A single arginine supplied the only positive charge in the binding site, a patch of strands and loops otherwise made up of acidic and uncharged residues. The target was a thioesterase domain-containing protein from Pseudorhodoferax, and the binder was a nanobody, numbered here sequentially along its chain. All structures and outcomes were computed, with none measured by experiment.

Target sequence: MSALATAVCDVPQGATSRSQAIALLDAALIQAALARNPAAQSVDVIDLHLGFVQPGGTGLQAEGQVTGGGRSVCFCEAELRDAAGQLVARAMATLRYRPSTSPGA

Starting nanobody: EVQLVESGGGLVQPGGSLRLSCVGSGRNFSDYLVGWYRQAPGQEPEFLARILKTGSTYYADSVKGRFTISRDLAKSTVYLQMDYLKPEDTAVYYCNAWRFFSTDSAWGQGTQVTVSS

Backbone model:
């Protein structure tokens, strides 16, 4: 079962900085992983791979989806596009689910 | 595949208004993000507006404040309300749809808008 999540950011100057692009992609990856496993409180990012394709225009948005995983680990990808639909960047990540439980010891 | 049909173009005087419609059909149309472009003869296509799955809207500076994109999800229709039209708005108007994680986009055949006295 794949889960999709969208994150949106307006860039005031009509361009994006690298840090904003990373933040949008990260949020989309995390939200996709959490949507797949509603029992998890949060996720840790184990690894994150980014590819920057081209500068984007205004209206940047990212969408993430789950590509695989198990009960404790999730594989996700995300795309960052502007309002015109141009692919600006993409990401892939491995995430580990964290329950909200008390300390185990 | 997704198919798009534009309508609502025509001849209008400067200062007038038109509403364009883009009716979408096809498998998984609800996954698509729909927007509007225009192309005048001899020019590159210009992005105008897009509405996201969340309902957030984005506009090119050239039309911000004059054009409004909206949608009716029950009718699979996206609208472009164009107010205070100027001769430089004369073009063929296209709707376009794409979705994340896909290499293809869909385009309509276009609808002509002519702003002239």
């Amino acid at each position: 079962m794949s889960a999709l999540a969208t994150a949106v950011c307006d860039v005031p100057q009509g361009a994006t900085s690298r840090s904003q692009a990373i933040a949008l992609l990260d949020a989309a990856l995390i939200q996709a992983a959490l949507a797949r496993n509603p029992a998890a409180q949060s996720v840790d990012v184990i690894d994150l791979h980014l590819g920057f394709v081209q500068p984007g225009g205004t209206g940047l948005q990212a969408e993430g989806q789950v590509t695989g995983g198990g009960r404790s680990v999730c594989f996700c990808e995300a795309e960052l596009r502007d309002a015109a639909g141009q692919l600006v960047a993409r990401a892939m990540a491995t995430l580990r689910y964290r329950p909200s439980t008390s300390p185990g010891a | 595949e997704v198919q798009l049909v534009e309508s609502g173009g025509g001849l209008v005087q400067p200062g007038g208004s038109l509403r364009l419609s883009c009716v979408g059909s096809g498998r998984n149309f609800s996954d698509y993000l729909v927007g509007w472009y225009r192309q005048a003869p001899g020019q590159e296509p210009e992005f105008l507006a897009r509405i996201l799955k969340t309902g957030s809207t984005y506009y090119a500076d050239s039309v911000k404040g004059r054009f409004t994109i909206s949608r009716d999800l029950a009718k699979s229709t996206v609208y472009l309300q164009m107010d205070y039209l100027k001769p430089e708005d004369t073009a063929v108007y296209y709707c376009n749809a794409w979705r994340f994680f896909s290499t293809d986009s869909a385009w309509g055949q276009g609808t002509q808008v002519t702003v002239s006295s």

In the starting model, CDR3 residues W98, F100 and F101 lay across the target's strands, the first two against that arginine, R81. CDR2 and the framework met the target loop around A83, and binder K53 formed a salt bridge with target E63.

When L52->T/F100->H/F101->N was introduced into the starting design, predicted binding declined. Binder L52 had rested on target Q61, F100 had spanned Q61 to E63, E79 and R81, and F101 had covered E63 to Q65 and E77 to E79. The variant could not be placed reliably. More polar side chains probably covered these strands less well, although no one swap could be blamed.

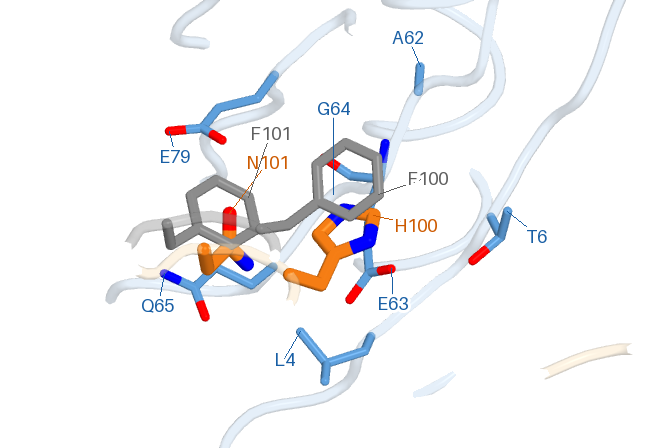
F101->N and F100->H overlaid on the earlier pose near target E63, Q65 and E79, with old side chains gray, new ones orange and target residues blue. The close-ups each come from a single predicted structure, whose polar contacts are dashed; a bond that most other predictions lack is treated as absent in the text.

The L33->M/L52->K/F101->M variant's predicted grip was looser than before, and its position was uncertain. L33 in CDR1 had only grazed target Q61. Lysine put a charge where L52 had packed, while methionine kept position 101 hydrophobic but gave up a rigid, flat face that may have suited the strands.

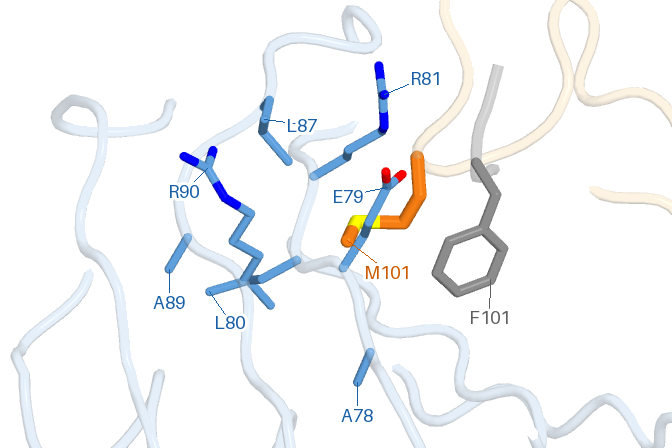
F101->M overlaid on the earlier pose, with target A78, E79 and R81.

Due to Y58->F/F101->L, the modelled interaction was undermined, leaving no dependable pose. In CDR2, Y58 had packed on target G59 and A83 and hydrogen-bonded to D10 through a hydroxyl that phenylalanine lacks. Leucine offered less surface than the F101 ring, and either loss could have mattered.

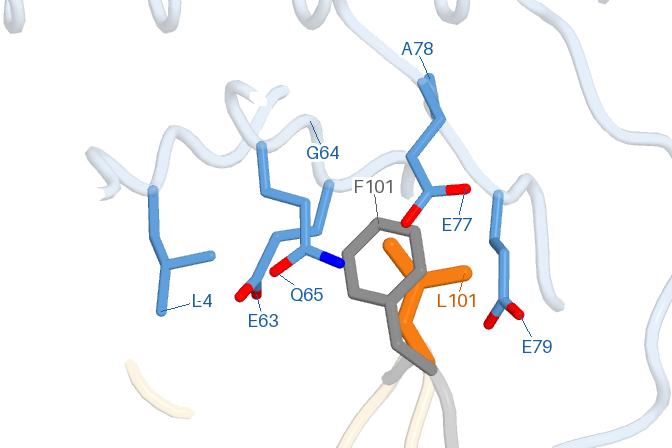
F101->L overlaid on the earlier pose, with target E63 to Q65 and E77 to E79.

The computed interface of L33->I/T54->S/W98->Q was likely worse than that of the current lead, still the starting design. No binding geometry emerged clearly. Binder L33 and T54 had contributed little contact, whereas W98 had lain against target R81 and G85. Aromatic rings pack well along arginine, making the lost ring the most plausible cause.

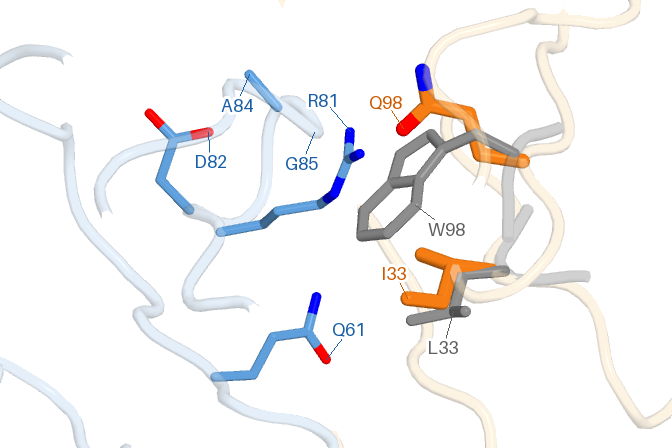
W98->Q and L33->I overlaid on the earlier pose, with target Q61, R81 and G85.

In the F100->I/F101->W variant, the predicted interaction was weakened and the pose was unreliable. Both swaps kept CDR3 hydrophobic, but one introduced a branched side chain and the other a larger ring. This suggested that the surface around target E63 and E79 was sensitive to shape.

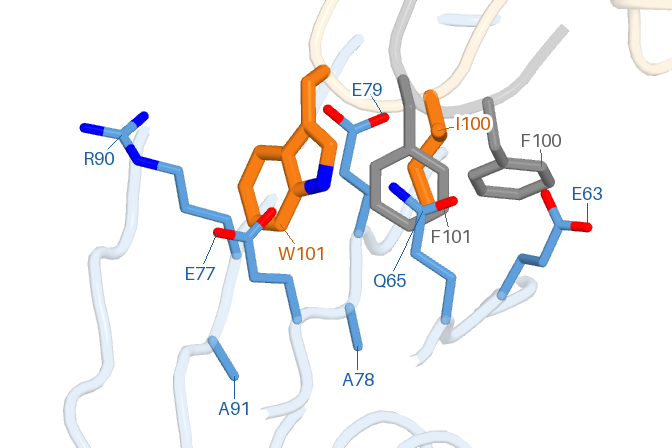
F101->W and F100->I, with target E63, Q65, E77 and E79.

When L52->W/K53->R was introduced, predicted binding improved, and this variant became the current lead. Binder L52 had reached only target Q61, but tryptophan also reached D82 and A83. R53 kept the salt bridge to target E63 and added packing on L4. The broader CDR2 contact apparently outweighed the loss of binder F100's contact with Q61.

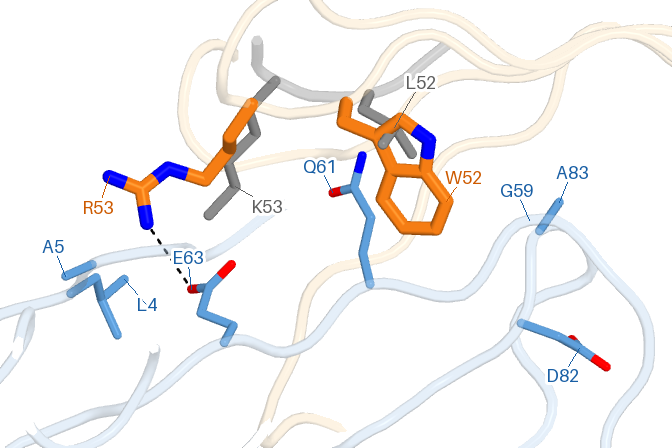
L52->W and K53->R, with target L4, Q61, E63, D82 and A83.

The L33->A/R50->L/Y58->F variant's predicted grip was much tighter than before, and all three swaps were carried forward. In CDR2, R50 had hydrogen-bonded to the backbone of target A83, whereas leucine packed against that residue. F58 gave up the tyrosine's hydrogen bond, by then made to target T58, but kept its packing on T58, G59 and A83. Binder position 33 made no lasting contact before or after, and F100 regained target Q61. Nonpolar cover may have suited the small alanine better than polar groups, which are costly to strip of water.

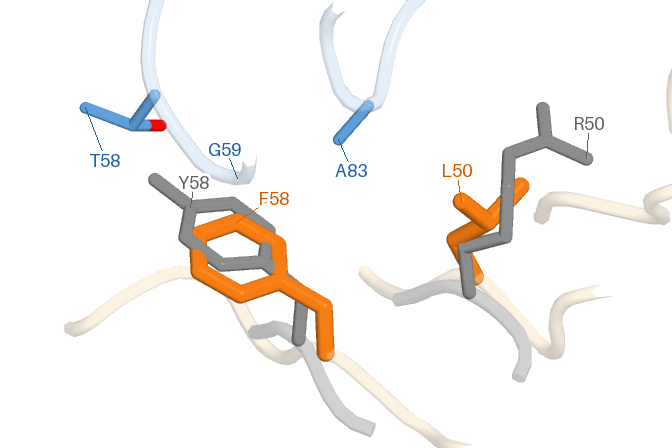
Y58->F and R50->L, with target T58, G59 and A83.

Due to W52->R/F58->Y/F101->D, the modelled interaction was severely undermined, and the nanobody found no clear placement. In the current lead, W52 lay over target G59 to Q61 and A83, a residue it shared with F58. The swaps made all three binder positions more polar, and aspartate at 101 would probably have been repelled by target E63, E77 and E79.

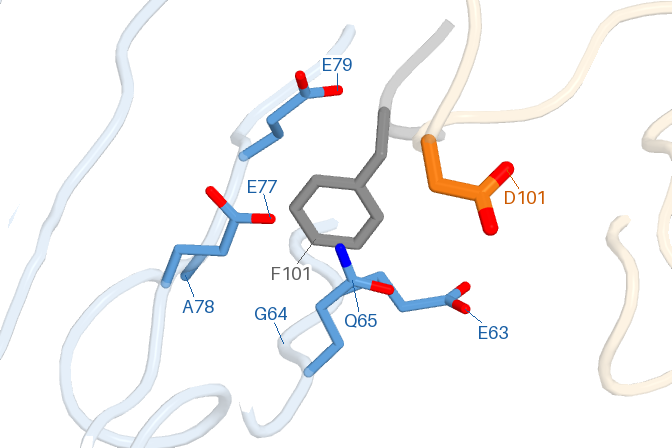
F101->D overlaid on the earlier pose, with target E63, E77 and E79.

The computed interface of T54->S/S102->T was likely about equal to that of the current lead, which was retained. Binder T54 had brushed target Q61, and serine brushed T6 and V8 as well. In CDR3, S102 had made a backbone hydrogen bond with target R81, whereas threonine made only glancing contact. Both positions seemed to tolerate these small exchanges.

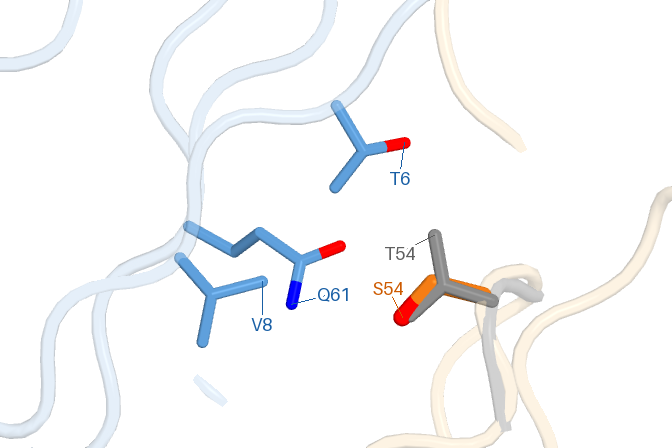
T54->S, with the old binder overlaid on the new pose beside target T6, V8 and Q61.

In the F58->M/F101->D variant, the predicted interaction was greatly weakened, with no trustworthy pose. Methionine replaced the ring lying on target T58, G59 and A83. Aspartate again brought a negative charge to the target's three glutamates, the likelier liability, although it was never tested alone.

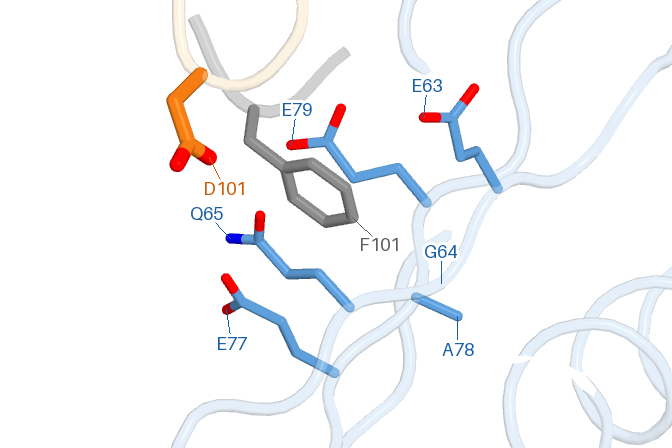
F101->D overlaid on the earlier pose, with target E63 to Q65 and E77 to E79.

When W98->F/D104->E was introduced, predicted binding improved, and both swaps entered the current lead. Phenylalanine packed on target R81 and G85 as tryptophan had, and CDR3 position 104 had no persistent contact in either form. Binder W52 picked up target D82. The smaller ring may have let the loops settle more closely, but the contacts explained little of the gain.

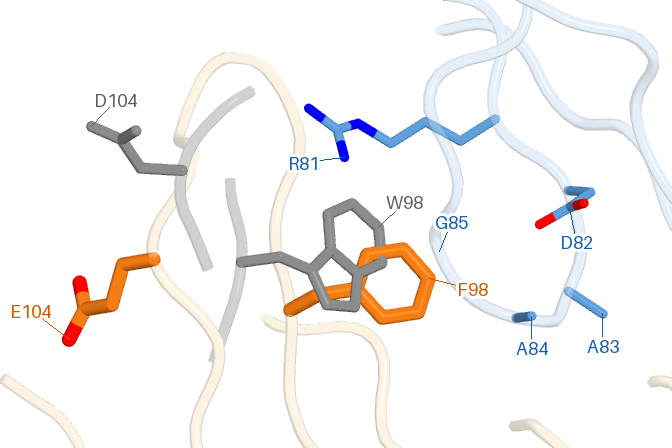
W98->F and D104->E, with target R81 to G85.

The S56->I/F98->Q variant's predicted grip was far looser than before, and its pose was unresolved. Binder S56 in CDR2 had only skimmed target V8 and Q61, where isoleucine would have added bulk. Glutamine again removed the ring from target R81 and G85, probably the greater loss.

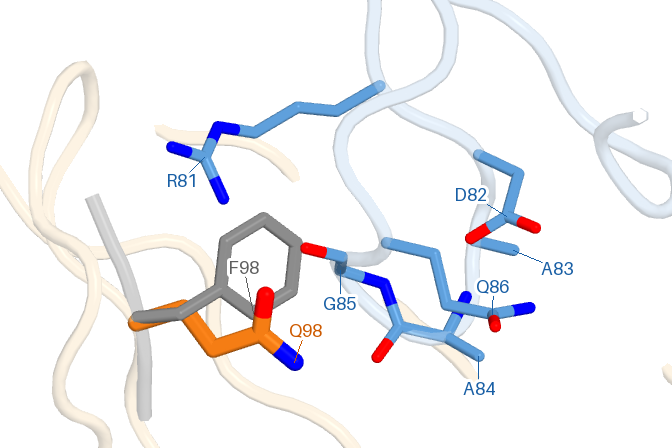
F98->Q overlaid on the earlier pose, with target R81 to Q86.

Due to W52->G/F98->Q, the modelled interaction was badly undermined, and no pose could be trusted. Glycine removed the side chain that had bridged target Q61, D82 and A83, while glutamine replaced the ring on R81 and G85. The target's loop from D82 to G85 presumably lost aromatic cover at both ends.

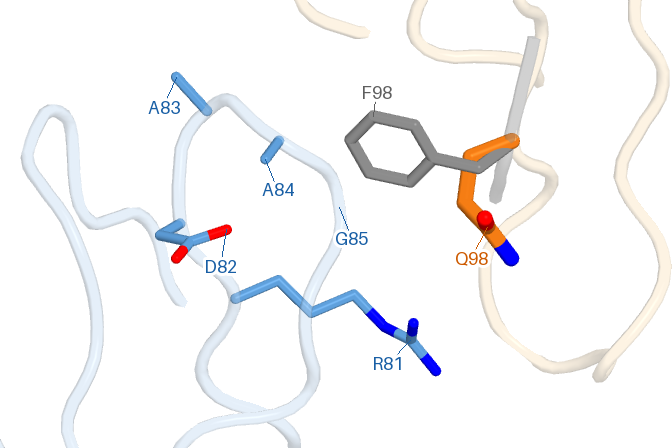
F98->Q overlaid on the earlier pose, with target R81 to G85.

The computed interface of R53->P/F101->Y/S102->G was likely far worse than that of the current lead, and its geometry was uncertain. Proline could replace neither the salt bridge from binder R53 to target E63 nor its packing on L4. Tyrosine added a hydroxyl to the closely packed F101 ring, and glycine may have loosened the CDR3 backbone that bonded to target E79 and R81. These effects could not be separated.

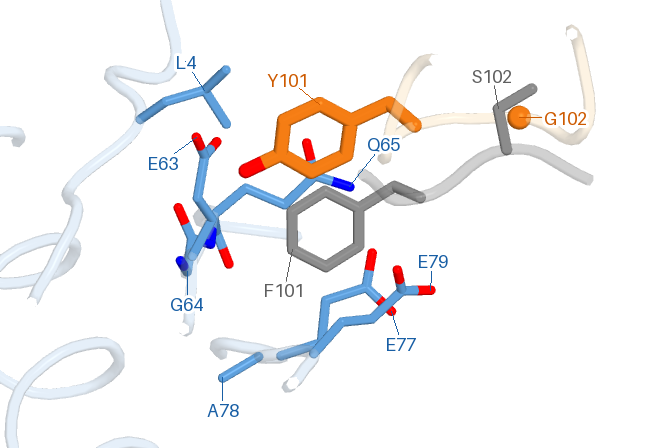
F101->Y and S102->G overlaid on the earlier pose, with target L4, E63, E77 and E79.

In the S56->T/F98->Y variant, the predicted interaction was greatly weakened. Binder T56 packed on target D10, where serine had only grazed V8 and Q61. Y98 kept the contacts with target R81 and G85 and added a hydrogen bond to the D82 backbone, while binder R53 lost target L4. These changes did not account for so large a decline, but they showed that an extra hydrogen bond need not bring a better prediction.

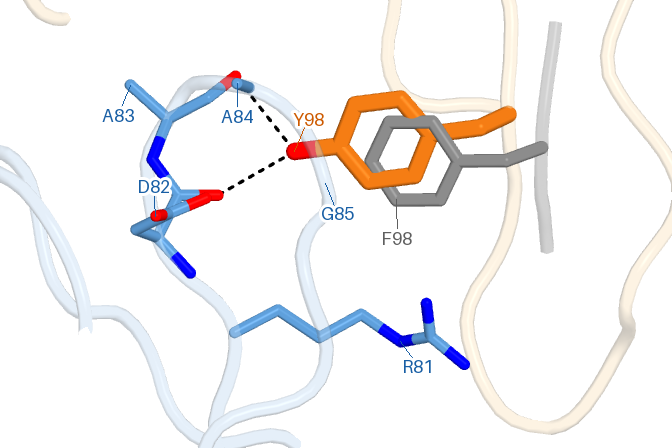
F98->Y, with target R81, D82 and G85.

When W52->N/F100->L/S102->F was introduced, predicted binding declined sharply, and the complex could not be modelled with confidence. Asparagine and leucine replaced the two rings that met at target Q61, probably thinning the packing there. Phenylalanine may also have crowded the spot where binder S102 had bonded to target R81.

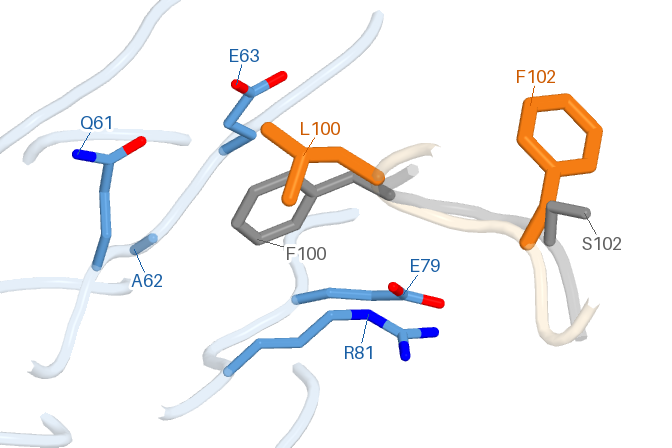
F100->L and S102->F overlaid on the earlier pose, with target Q61, E63, E79 and R81.

The best design overall carried L33->A/R50->L/L52->W/K53->R/Y58->F/W98->F/D104->E. Its interface was modelled with confidence, and its predicted binding was far better than that of the starting nanobody.

Final nanobody: EVQLVESGGGLVQPGGSLRLSCVGSGRNFSDYAVGWYRQAPGQEPEFLALIWRTGSTFYADSVKGRFTISRDLAKSTVYLQMDYLKPEDTAVYYCNAFRFFSTESAWGQGTQVTVSS

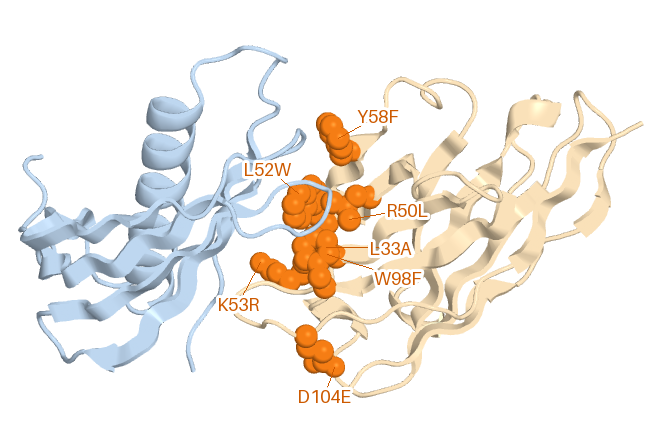
The final complex, with the target pale blue, the binder pale orange and side chains that differ from the start as orange spheres.

Taken together, the predictions favored aromatic and aliphatic cover of this largely polar site. In CDR3, they favored phenylalanine at 98 against target R81 and G85, and at 100 and 101 across the strands bearing E63 and E79, with backbone hydrogen bonds from 101 and 102 to target E79 and R81. Around target A83, they favored a nonpolar cluster of binder F47, L50, W52 and F58. The one salt bridge came from binder position 53 to target E63, with arginine there also reaching L4.

Every variant that replaced F100 or F101, removed W52, or put glutamine or tyrosine at 98 was predicted to bind less well, and an acidic residue facing the target's glutamates appeared especially unsuitable. Because swaps always came in groups, these preferences remained inferences. They pointed toward keeping well-fitted rings and avoiding trades of packing for added polar groups.